# Side chains at the interface of a minibinder and a DUF433 protein

The target is a DUF433 domain-containing protein from the Bacteroidota/Chlorobiota group: MIAVKEFITIDQDILFGKPVFKGTRVPVESLIDHLENGITLDEFLEDFPSVKKEQAIAILEIANTILMSSNIEKLYEAVA

The starting design is an 85-residue minibinder: MSRGKKAEIIQKFYDVIDVYIKDNGPSGGNPEIYDLMEEILDIDDKEDEKFLKRARELSNLIIADKKSSPELKKAAKDLLKAVNQ

The two are predicted to dock like this:
């Protein structure tokens, strides 16, 4: 079980409460956006050096845990 | 635009947000500026021209605003310079 609070900060004073990698102001969603556009994890970390590889991997693990949750069937049934 | 250039511009945009919130709090400033900053945060990653256009608009609004602190104007000018390169 990955502890979300060790890797993510949600603070209204940082980018209006967008979830960011802990200790940074880099949005967590930026990692997903980069990967979706074919940009490697190593290239993302070069662009945003305040983000540690451990944090990025942990976010991917959290995302996978959410995807594998019991709610995936509801999403699947919406449209195939 | 190159990935490195976009990352530079994005970080300068975050600098503007940081200083604006330091000066005014997360809701105490001009609603139009908050709305524009939040709009820019939500622009699709592939919409580079829209991102640059809105970032330029934000920069110009802040620079023209007489209530902007010197630190805020500097951050906005740095963003504008990066966007225009």

The target's site includes a loop bearing the hydrophobic Leu15 and Phe16, a basic Arg25, and a helical stretch with the acidic Glu43, Glu46 and Asp47. The binder meets it mainly through helices 1 and 2. All structures and binding outcomes here are computer predictions, not measurements. Each step makes one substitution in the running best and is compared with it.

## Helix 1 and a hydrophobic contact from helix 2

Step 1. What does Y14L do in the middle of binder helix 1?

Result: Predicted affinity is far lower. Binder Tyr14 lies against target Leu15, Arg25 and Pro27, whereas the leucine variant has no reliably modelled complex. A smaller, branched side chain probably cannot span that surface as the ring does.

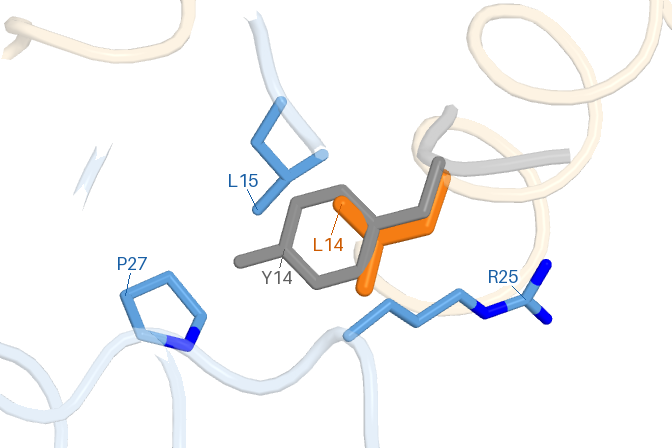
Y14L beside target Leu15, Arg25 and Pro27, with the old side chain gray, the new one orange and target residues blue. Each close-up shows one of several predicted models, with close polar atoms joined by dashes; the text counts only contacts that most of the models share.

Step 2. How does G4K, early in helix 1, affect binding?

Result: Computed binding goes up sharply, and G4K enters the running best. Like the glycine, Lys4 only grazes target Asp47, although binder Pro26 gains a contact with target Gln12. Local contacts explain little; lysine may stabilize the helix or complement the nearby negative charge.

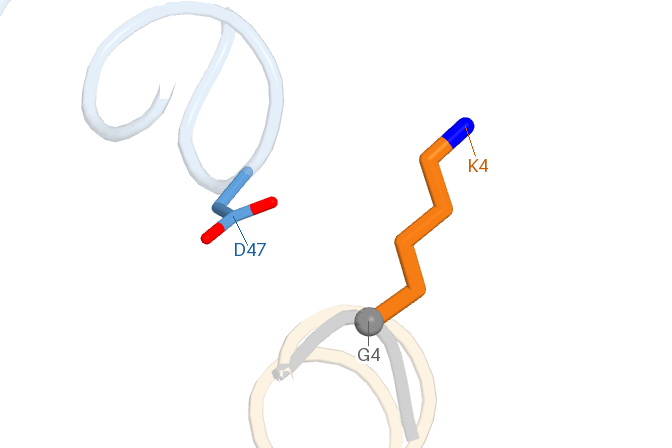
G4K with target Asp47.

Step 3. What follows from L41S in helix 2?

Result: This is a poorer predicted binder. Binder Leu41 touches target Leu15 and Phe16, while serine reaches only Phe16. Binder Ile17 and Ile21 also lose contacts with that pair, suggesting that the whole hydrophobic cluster loosens.

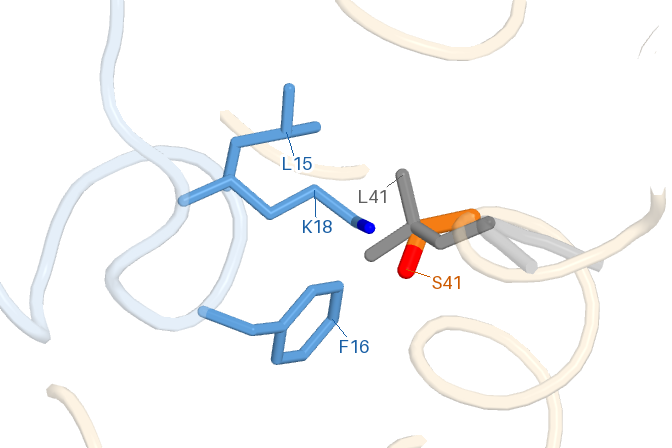
L41S with target Leu15, Phe16 and Lys18.

Step 4. How does I21K fare, late in helix 1?

Result: By the model, the variant is much less likely to bind. Binder Ile21 rests on target Asp13 and Phe16; lysine trades these contacts for a hydrogen bond to the backbone of target Gln12. That bond apparently cannot replace the nonpolar packing.

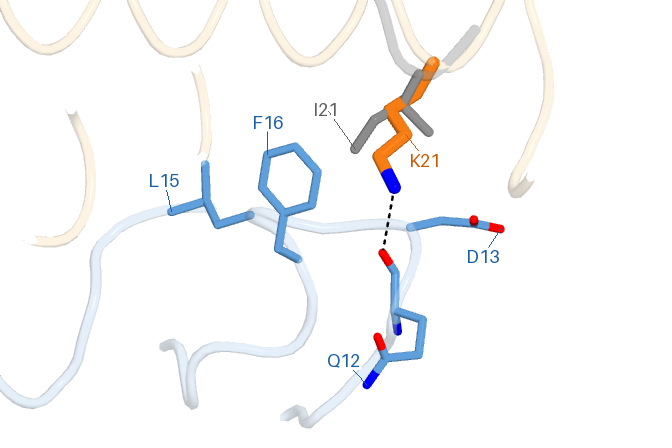
I21K with target Gln12, Asp13, Leu15 and Phe16.

Step 5. What is the effect of I10M in helix 1?

Result: Predicted affinity is lower. Methionine settles against target Phe48, which isoleucine only brushes, but binder Gln11 loses a hydrogen bond to target Arg25 and gains one to the backbone of target Asp47. The rearrangement may cost more than the added packing returns.

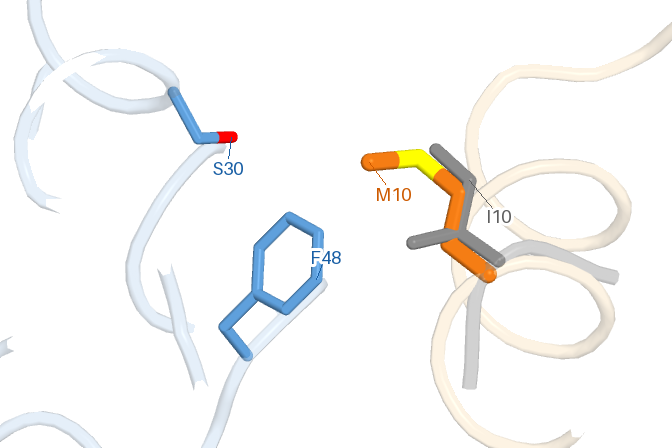
I10M with target Ser30 and Phe48.

Step 6. What happens with R3K, which keeps the positive charge at the start of helix 1?

Result: Computed binding goes down steeply. Binder Arg3 contacts target Ile39 and Glu43 and forms salt bridges with Glu46 and Asp47. The lysine variant cannot be placed with confidence, so charge alone seems insufficient.

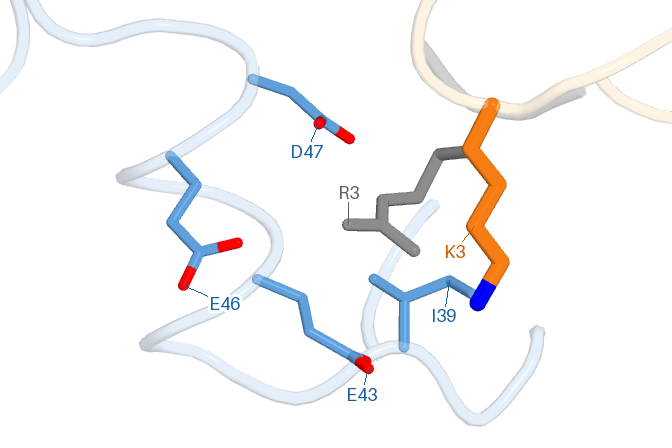
R3K laid onto the earlier design's pose, with target Ile39, Glu43, Glu46 and Asp47.

## Around target Phe16

Step 7. How does an aromatic ring, I21Y, suit the end of helix 1?

Result: It is predicted to be very harmful. The fit of binder Ile21 against target Asp13 and Phe16 gives way to an uncertain binding arrangement. Tyrosine may be too bulky here.

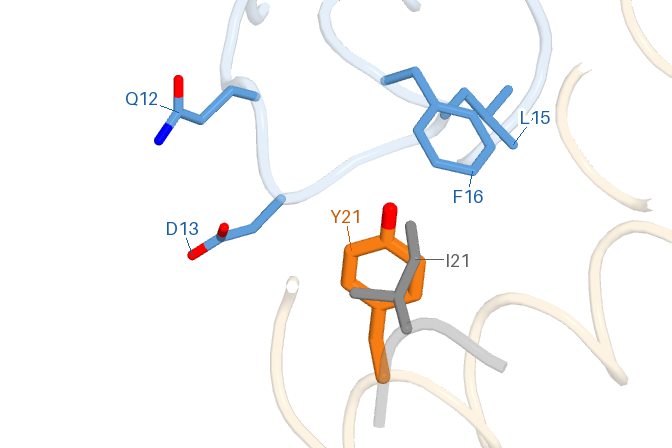
I21Y with target Gln12, Asp13, Leu15 and Phe16.

Step 8. What does L41K do in helix 2?

Result: The variant is a far poorer predicted binder. Leucine covers target Leu15 and Phe16, and with lysine no dependable complex emerges. A positive charge plausibly sits badly between those hydrophobic groups and target Lys18.

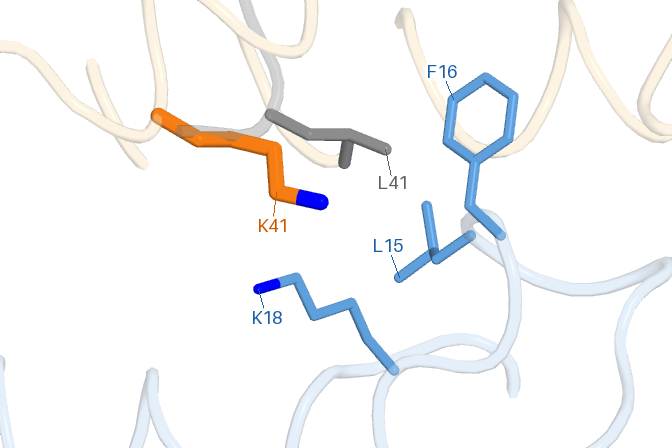
L41K with target Leu15, Phe16 and Lys18.

Step 9. What about a compact polar side chain, I21N?

Result: Predicted affinity is much lower. The model settles on no clear pose to replace the one with Ile21 against target Asp13 and Phe16. Together with lysine and tyrosine, asparagine suggests that this position needs both moderate size and nonpolar character.

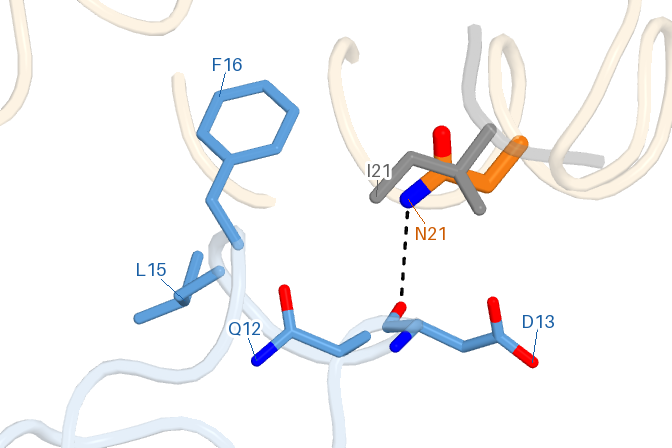
I21N with target Gln12, Asp13, Leu15 and Phe16.

Step 10. How does Y34R in helix 2 compare?

Result: Computed binding goes up, and the running best now carries G4K and Y34R. Both side chains lean on target Phe16, while binder Leu41 loses its contact with that ring. The contacts do not explain the gain, though arginine can interact favorably with an aromatic face.

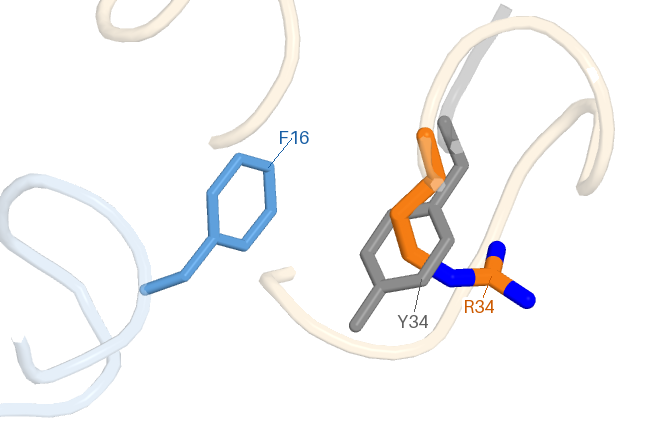
Y34R with target Phe16.

## The end of helix 2 and the following loop

Step 11. What comes of removing a charge with D44Q?

Result: It is predicted to be helpful and joins the running best. Binder Asp44, at the end of helix 2, has no stable target contact, and glutamine only skims target Ser30. Neighboring binder Asp45 gains packing and a hydrogen bond with Ser30, while losing a hydrogen bond to target Asn37. Less negative charge near target Glu29 and Asp33 may help the loop settle.

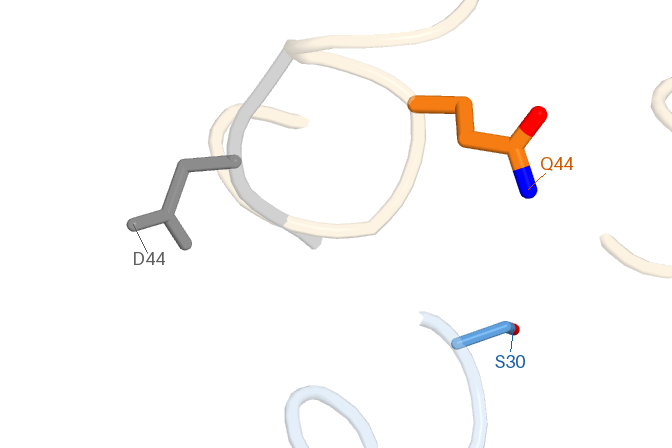
D44Q with target Ser30, the old binder laid onto the new pose.

Step 12. What does D45L change in the loop?

Result: Predicted affinity is about the same, so Asp45 stays. The aspartate hydrogen-bonds to target Ser30 but sits near the like-charged Asp33. Leucine removes that repulsion and lies against target His34 and Asn37, yet the Ser30 bond goes, as do the salt bridges from binder Lys46 to target Glu29 and Asp33. These effects may cancel.

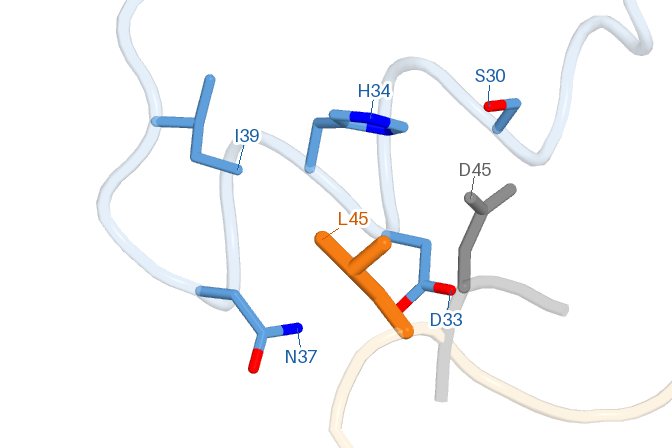
D45L with target Ser30, Asp33, His34, Asn37 and Ile39.

## Charges and rings along both helices

Step 13. How does Y14D fare opposite target Arg25?

Result: The model rates it less likely to bind. Aspartate makes a salt bridge with Arg25 but gives up the tyrosine's contacts with target Leu15 and Pro27, and binder Gln11 loses its hydrogen bonds to Arg25. As with leucine, the broad ring appears to be missed.

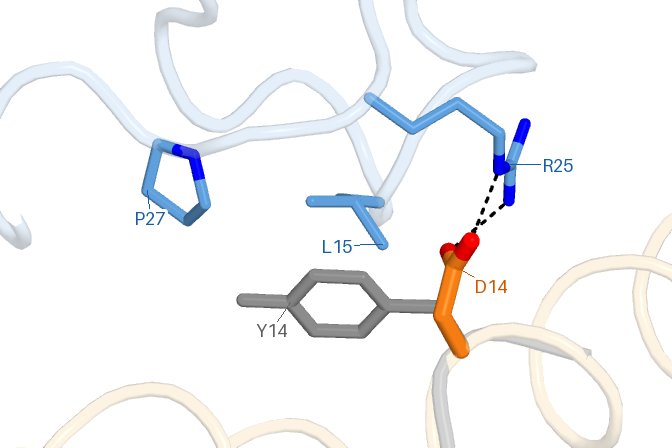
Y14D with target Leu15, Arg25 and Pro27.

Step 14. What does R3H do at the target's acidic patch?

Result: It is predicted to be harmless, with no clear gain, and Arg3 stays. Histidine lacks the arginine's salt bridges but still fits against target Ile39, Glu43 and Asp47, and hydrogen-bonds to Asp47. A flat hydrogen-bond donor may matter more than charge, which would also fit the lysine result.

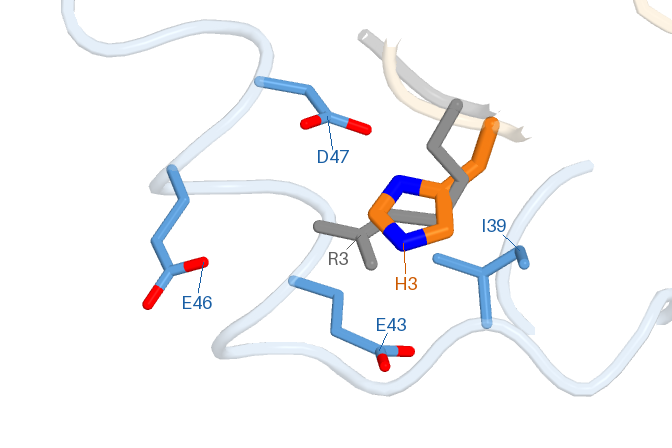
R3H with target Ile39, Glu43, Glu46 and Asp47.

Step 15. And R3F at the same position?

Result: Computed binding goes down. Of the arginine's partners, phenylalanine keeps only target Ile39, losing Glu43, Glu46 and Asp47. A flat group without polar atoms seems ill suited to these carboxylates.

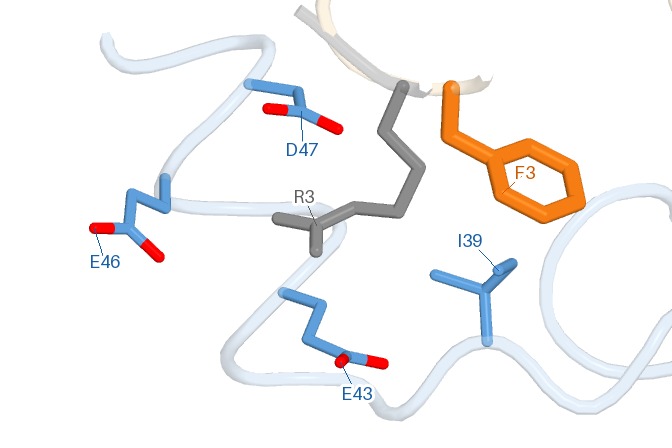
R3F with target Ile39, Glu43, Glu46 and Asp47.

Step 16. What follows from reversing a helix 2 charge with E38K?

Result: Predicted affinity is essentially unchanged, and Glu38 remains. Glutamate and lysine both rest against target Phe16, so the contact probably depends on their methylene groups more than their charge.

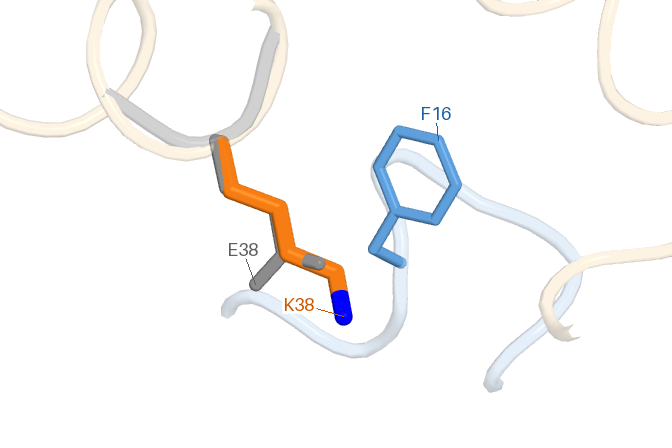
E38K with target Phe16.

## The whole interface

The best design carries G4K, Y34R and D44Q, and its predicted affinity is far higher than the starting design's: MSRKKKAEIIQKFYDVIDVYIKDNGPSGGNPEIRDLMEEILDIQDKEDEKFLKRARELSNLIIADKKSSPELKKAAKDLLKAVNQ

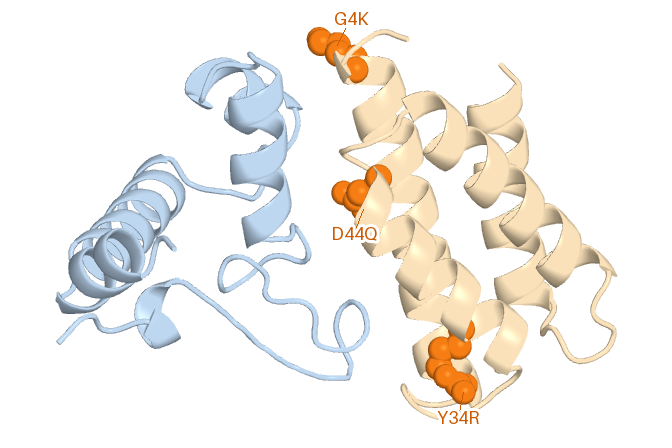
The final complex, with the target pale blue, the binder pale orange and the side chains that differ from the start as orange spheres.

The predictions favor a binder that covers target Leu15 and Phe16 with aliphatic side chains, notably Ile21 and Leu41, and lays the ring of Tyr14 across target Leu15, Arg25 and Pro27. Binder Gln11, Asp15 and Asp18 supply polar partners for Arg25, though none is varied here. At the target's acidic patch, binder position 3 does best with a flat hydrogen-bond donor, either arginine or histidine.

Around this core, the model prefers Lys4, Arg34 and Gln44, each of which makes the binder's net charge more positive, and it tolerates Lys38 and Leu45. It disfavors polar or bulky residues at 21, serine or lysine at 41, loss of the ring at 14, methionine at 10, and lysine or phenylalanine at 3.